The target is a bacterial TfoX N-terminal domain-containing protein: MASRHDGFKDFVLDQLADLRGLTCRAMFGGYGLRHRAIFFGIIYKGRLYFKVTPETVAAYQAMGSKPFRVTSTMTLKTYYEVPADIFEDAARLTQWAETASTAQHPQPARRRAASKTRHSTPARTTRPALH

The starting nanobody, numbered sequentially along its chain, is: QVQLVESGGGLVQPGGSLRLSCAASGFSIILFGMGWFRQDPGKEREFVAALNAGGNRTAYADSVKGRFTISRDNAKNTLYLQMNNPKPEDTAVYYCARNESSRGLLKPEAYGYWGQGTQVTVSS

None of these binders has been made or assayed, so every structure and binding effect is a computed prediction.

The first variant changes the binder's Leu31 to Phe and Phe32 to Tyr in CDR1, and Ser102 to Ala and Arg103 to Asn in CDR3. Leu31 lies against the target's Trp96 and Thr99, and Phe32 against its Arg92. Ser102 touches target Thr94 and hydrogen-bonds to target Asp18, with which Arg103 forms a salt bridge. Together, the mutations are a predicted improvement for binding, and this becomes the incumbent, the best design so far and the base for further changes. In a shifted pose, Phe31 also reaches target Thr56, Ala59 and Tyr60, and Tyr32 hydrogen-bonds to Arg92. Ala102 keeps only the Thr94 contact, while Asn103 holds Asp18 by a hydrogen bond. The gains in CDR1 may outweigh the lost salt bridge, though no single mutation can be credited.

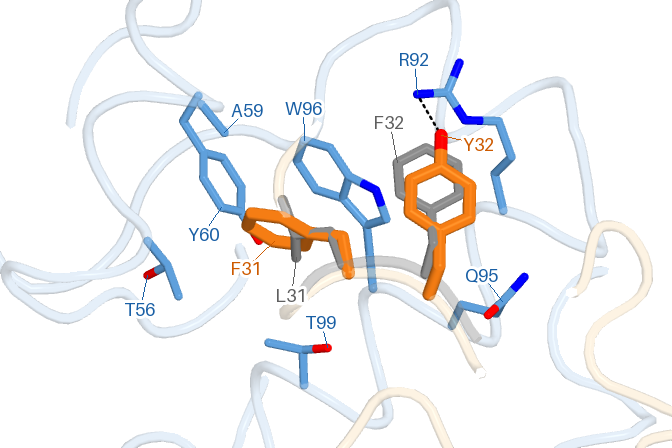
Leu31 to Phe and Phe32 to Tyr, with old side chains gray, new ones orange, and target residues including Tyr60, Arg92 and Trp96 blue. Dashes in these pictures mark polar contacts in a single prediction; a bond that most other predictions lack is treated as absent in the text.

Next come Gly54 to Val and Ser101 to Thr. The backbone of Gly54, in CDR2, hydrogen-bonds to target Thr102, while Ser101 only grazes target Ala91 and Gln95. The short version is likely much worse binding. No reliable pose emerges, but a branched side chain may not fit where the backbone comes so close to the target helix.

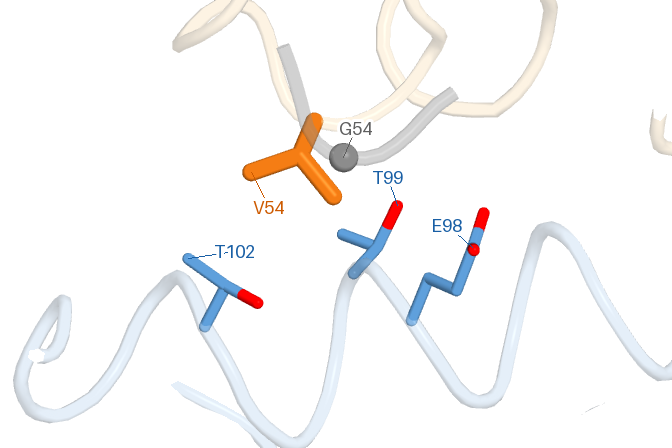
Gly54 to Val beside target Glu98, Thr99 and Thr102.

Phe31 to Thr and Ala102 to Leu alter the ring covering the target's Trp96 patch and the methyl resting on its Thr94. Predicted binding strength shrinks sharply, and the binder cannot be placed with confidence. Threonine probably offers too little hydrophobic surface, and leucine may be too bulky.

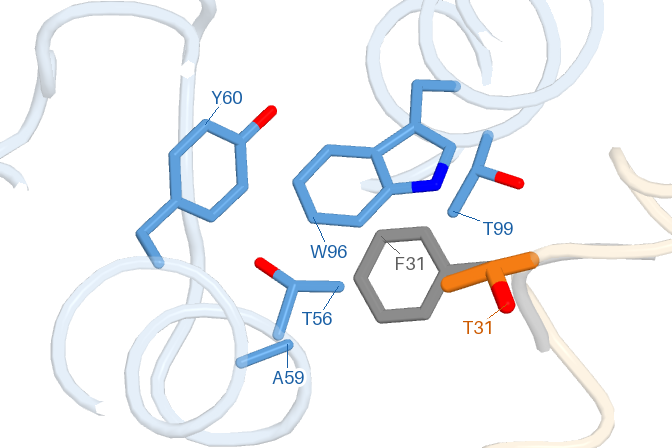
Phe31 to Thr, overlaid on the incumbent's pose, near target Tyr60 and Trp96.

Another variant combines Phe31 to Ile, Ala53 to Ser, Asn103 to Tyr and Leu106 to Arg. Phe31 sits on the Trp96 patch and Asn103 on target Asp18, while Leu106 has no stable partner. Ala53 rests on target Gln95, its backbone bonded to target Thr99. Against the incumbent, the modelled hold is far looser. Without a trustworthy pose, the loss cannot be traced to any one change.

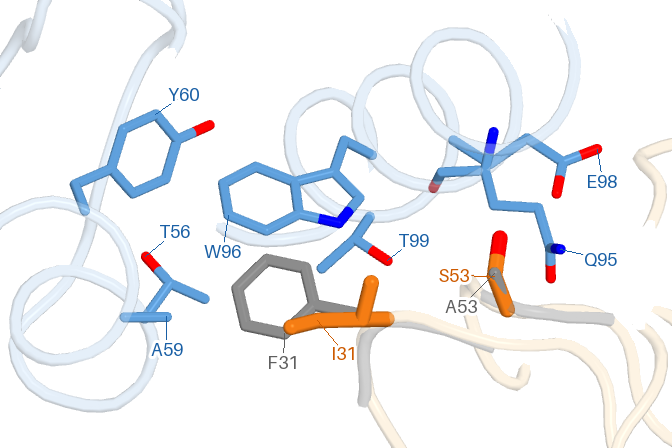
Phe31 to Ile and Ala53 to Ser, overlaid on the incumbent's pose, near target Gln95, Trp96 and Thr99.

Gly104 to Glu and Leu106 to Arg put charges at CDR3 positions that make no lasting contact with the target. Binding rises, per the model, and both mutations are carried forward. Neither new side chain engages the target steadily, but the pose shifts and binder Ile30 now leans on target Thr99. The benefit may be indirect, perhaps through loop shape.

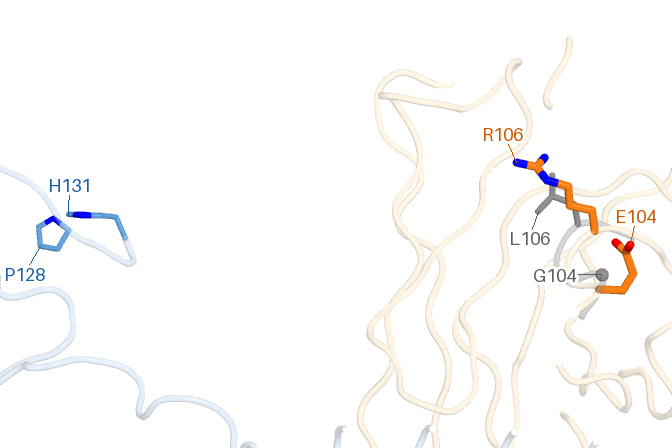
Gly104 to Glu and Leu106 to Arg, with target Pro128 and His131.

Tyr32 to Asn and Asn56 to Gln replace the residues that bond to target Arg92 and touch target Thr102, respectively. This variant is expected to keep about the affinity of the incumbent, which stays. Asn32 merely brushes target Gln95, and Gln56 target His35 and Thr102, so the original contacts seem dispensable here.

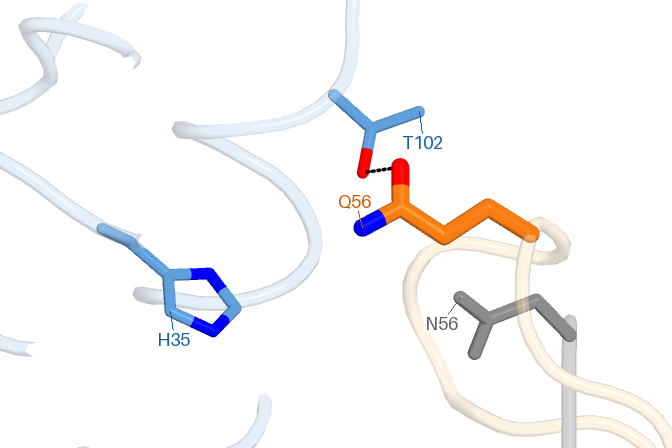
Asn56 to Gln near target His35 and Thr102.

Ile30 to Met is paired with Gly54 to Ser. Ile30 contacts target Glu55, Thr56 and Thr99 and bonds to the last through its backbone, as Gly54 does to target Thr102. The pair is a large predicted setback. Met30 keeps the bond but loses its packing against Thr99. Ser54 presses on target Glu98 and Thr102 without the backbone bond, and its binder neighbours suffer too: Ala53 loses its bond to Thr99, and Asn56 its contact with Thr102. Even a small side chain at 54 may lever CDR2 out of place.

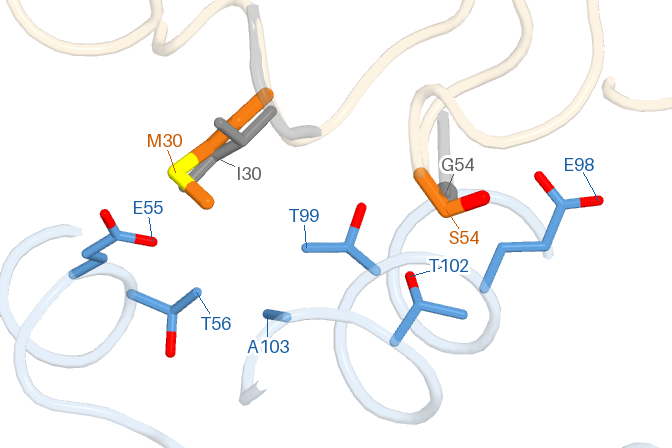
Ile30 to Met and Gly54 to Ser, with target Glu55, Thr56, Thr99 and Thr102.

Ile30 to Tyr and Arg57 to Leu change that same contact with target Glu55, Thr56 and Thr99, plus an arginine with no regular partner. In short, binding is likely much worse. The pose moves, yet Tyr30 keeps the same partners and Leu57 finds none, so the contacts do not explain the loss.

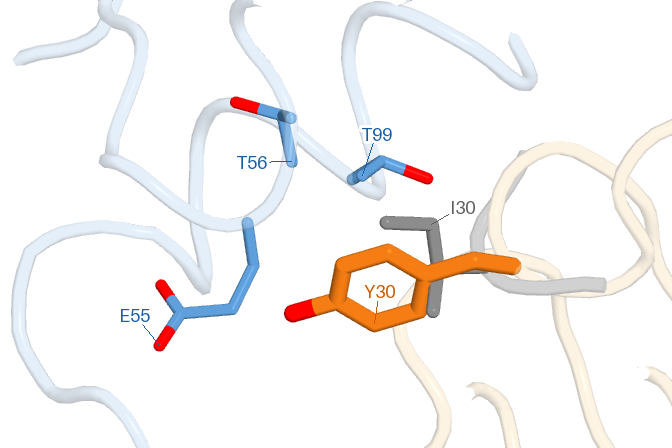
Ile30 to Tyr beside target Glu55, Thr56 and Thr99.

With Asn52 to His and Ala102 to Val, the outgoing residues skim target Glu98 and rest on target Thr94. Computed binding strength shrinks greatly. His52 stays marginal, while Val102 spreads onto target Asp18 and Ala91, and binder Asn103 loses its packing against Asp18. In CDR2, Ala53 gives up its backbone bond and Gly54 switches from target Thr102 to Thr99. The added bulk may push the binder out of register with the helix.

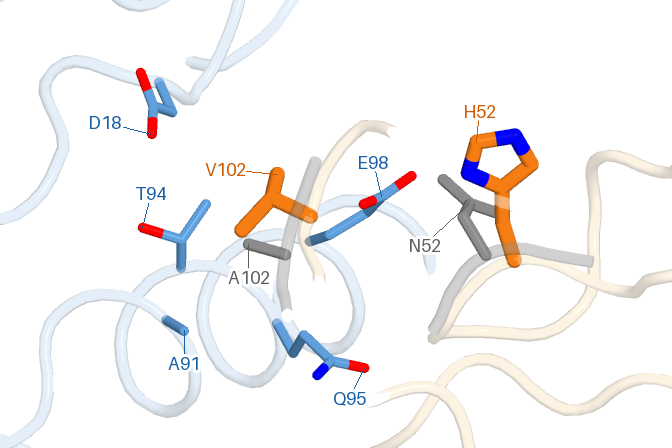
Ala102 to Val and Asn52 to His, with target Asp18, Ala91, Thr94 and Glu98.

Gly33 to Asn and Gly54 to Phe add side chains where the binder's backbone bonds to target Gln95 and Thr102. The predicted hold is far looser than the incumbent's, with no dependable pose. Either glycine may be needed for a close approach, or for a backbone conformation that other residues adopt poorly.

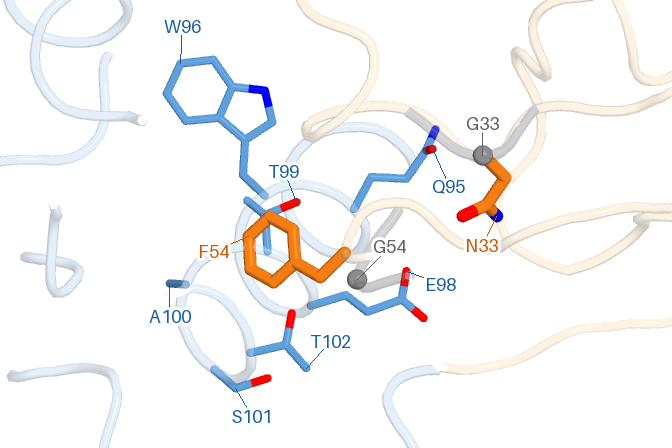
Gly33 to Asn and Gly54 to Phe, overlaid on the incumbent's pose, along target Gln95, Thr99 and Thr102.

Phe31 to Tyr, Tyr32 to Phe, Gly33 to Gln and Ala53 to Gly together change residues that meet the target's Trp96 patch, Arg92, Gln95 and Thr99. Binding drops steeply, per the model. The complex is too uncertain to read, although losing Gly33 is again one possible cause.

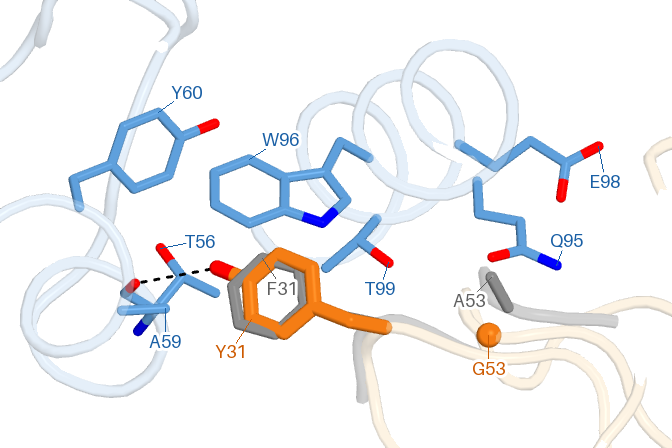
Phe31 to Tyr and Ala53 to Gly, with target Tyr60, Gln95, Trp96 and Thr99.

Phe31 to Tyr with Gly54 to Asn alters the ring on target Trp96 and the glycine bonded to target Thr102. This variant is expected to lose much of its affinity, and it has no well-defined placement. A hydroxyl may be costly to bury at 31, but crowding at 54 would account for the result equally well.

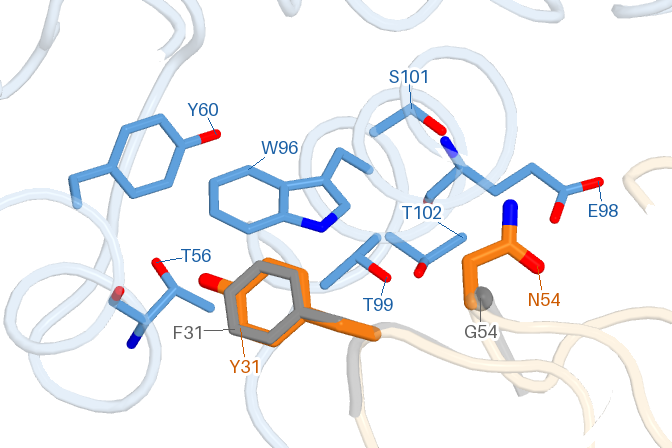
Phe31 to Tyr and Gly54 to Asn, overlaid on the incumbent's pose, near target Trp96 and Thr102.

Ala53 to Ser and Arg57 to Lys modify the methyl on target Gln95 and the unpartnered arginine. In this binder they are a major predicted setback. Ser53 keeps alanine's contacts and adds hydrogen bonds to target Glu98 and the Gln95 backbone. However, Lys57 lies near target Arg36, and binder Asn103 no longer nestles against Asp18. Charge repulsion and the cost of stripping water from a hydroxyl may outweigh the new bonds.

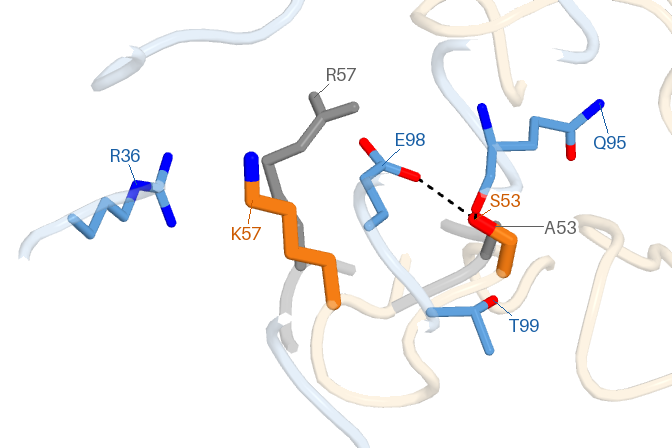
Ala53 to Ser and Arg57 to Lys, with target Arg36, Gln95 and Glu98.

The next set is Phe31 to Tyr, Asn56 to Thr, Asn103 to Arg and Glu104 to Arg. The first three touch the target's Trp96 patch, Thr102 and Asp18, respectively, while Glu104 has no fixed contact. The upshot is likely far worse binding, with no credible pose to inspect. Tyr31 is again a suspect, as is the added positive charge, but neither is isolated.

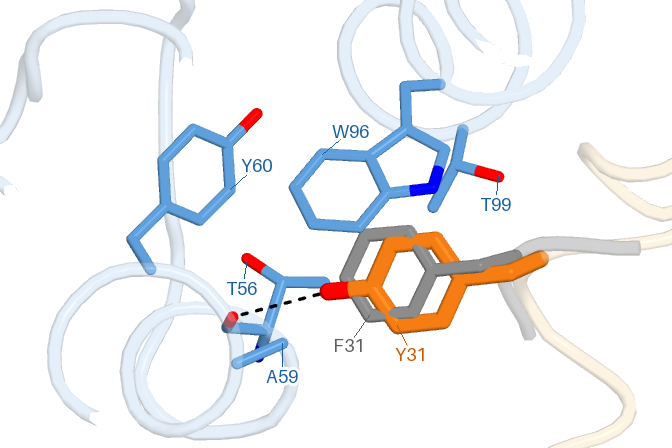
Phe31 to Tyr among target Thr56, Ala59, Tyr60 and Trp96.

Phe31 to Trp enlarges the ring on the Trp96 patch, and Glu100 to Asp shortens a side chain at the fringe of target Ala91 and Gln95. Modelled binding strength shrinks markedly. Trp31 gains a backbone bond to target Arg92, against which binder Tyr32 now packs, but it loses target Tyr60. Binder Ile30 stops packing against target Thr56 and Thr99, and Gly54 loses its bond to target Thr102. The indole may be too large to sit without displacing its neighbours.

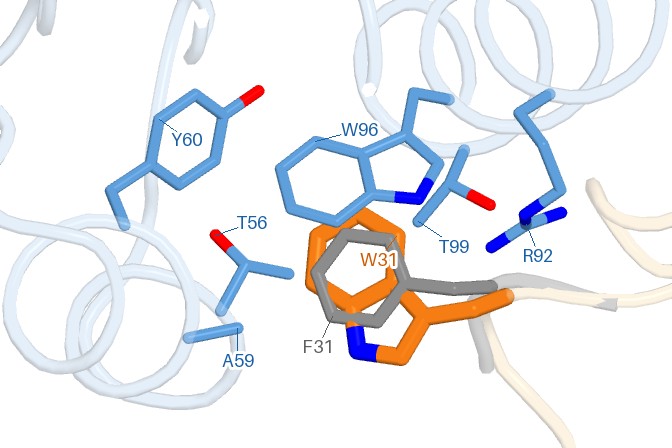
Phe31 to Trp with target Thr56, Tyr60, Arg92 and Trp96.

Tyr32 to Trp and Ala53 to His enlarge the residues facing target Arg92 and Gln95. Judged against the incumbent, the computed hold is much looser, and the binding geometry is unresolved. An imidazole plausibly cannot fit where alanine lies tight against the helix, though Trp32 may contribute.

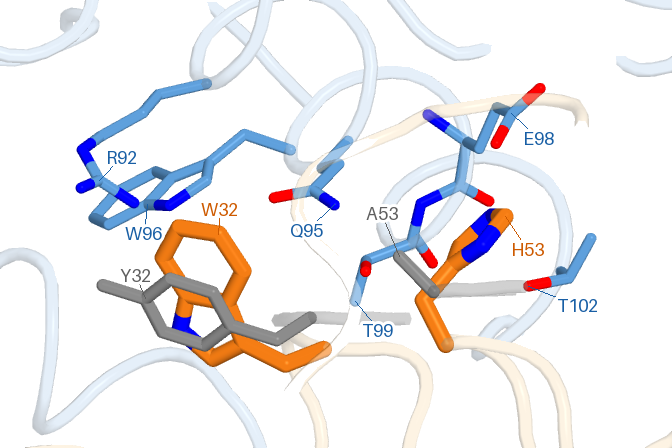
Tyr32 to Trp and Ala53 to His, overlaid on the incumbent's pose, near target Arg92, Gln95 and Thr99.

Ser28 to Val and Phe31 to Leu change a serine with no consistent contact and the ring spanning target Thr56, Ala59, Tyr60, Trp96 and Thr99. Binding rises, per the model, making this the incumbent. Leu31 gives up Ala59 and Tyr60, but Val28 takes over Ala59. Binder Tyr32 gains a hydrogen bond to Trp96, while Asn103 loses its packing against target Asp18. Two moderate aliphatic side chains may cover this surface better than one ring.

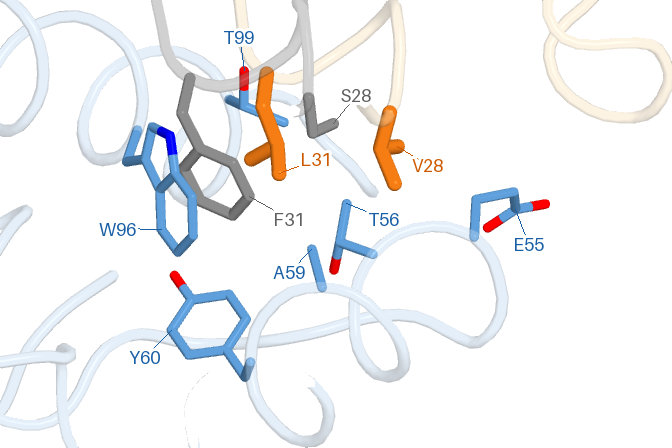
Ser28 to Val and Phe31 to Leu, with target Thr56, Ala59 and Trp96.

Leu31 to Ser and Asn56 to Gln replace the leucine on target Thr56, Trp96 and Thr99 and the asparagine on target Thr102. The variant is expected to lose affinity heavily and yields no convincing pose. Since Gln56 was tolerated in an earlier pairing, the lost hydrophobic side chain at 31 is the likelier cause.

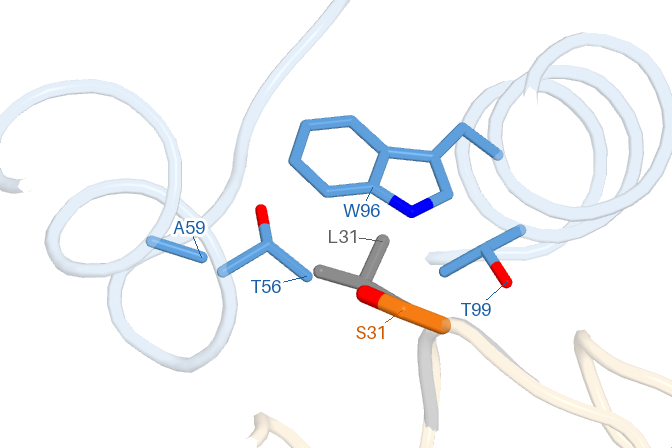
Leu31 to Ser, overlaid on the incumbent's pose, near target Thr56, Trp96 and Thr99.

The best design overall carries Ser28 to Val, Phe32 to Tyr, Ser102 to Ala, Arg103 to Asn, Gly104 to Glu and Leu106 to Arg, with leucine restored at 31. Its interface is modelled with confidence, and it is predicted to bind far better than the start.

Its sequence is: QVQLVESGGGLVQPGGSLRLSCAASGFVIILYGMGWFRQDPGKEREFVAALNAGGNRTAYADSVKGRFTISRDNAKNTLYLQMNNPKPEDTAVYYCARNESANELRKPEAYGYWGQGTQVTVSS

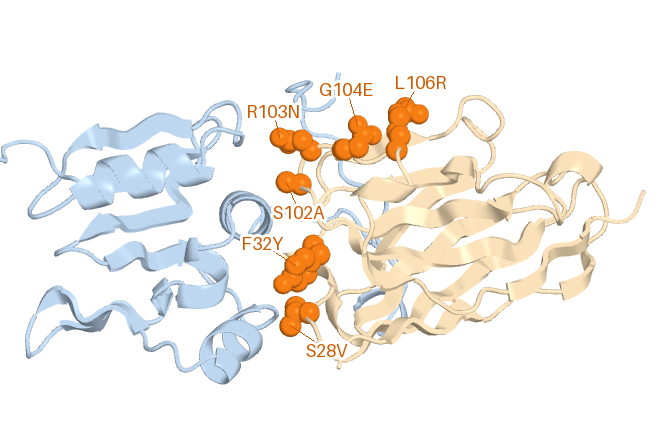
The whole final complex, target pale blue and binder pale orange, with side chains that differ from the start as orange spheres.

The predictions favor a binder whose backbone lies close along the target helix from Arg92 to Thr102. Binder Gly33 and Asn99 make backbone hydrogen bonds to target Gln95, Ile30 and Ala53 to target Thr99, and Gly54 to target Thr102. That fit appears to need small binder residues: glycine at 33 and 54, alanine at 53, and alanine at 102 against target Thr94.

On the target patch formed by Thr56, Ala59, Trp96 and Thr99, they favor moderate hydrophobic side chains: Val28, Ile30 and Leu31, with Phe also workable at 31. Polar contacts complete the final interface, with binder Tyr32 bonding to target Arg92 and Trp96, Arg57 forming a salt bridge with target Glu98, and Asn103 bonding to the backbone of target Asp18. Binder Glu104 and Arg106 help as a pair without steady contact.

Because mutations always come in groups, these preferences remain inferences. They argue against polar residues or tryptophan at binder position 31, longer side chains at 30, and added bulk at the small positions, even when it brings new contacts.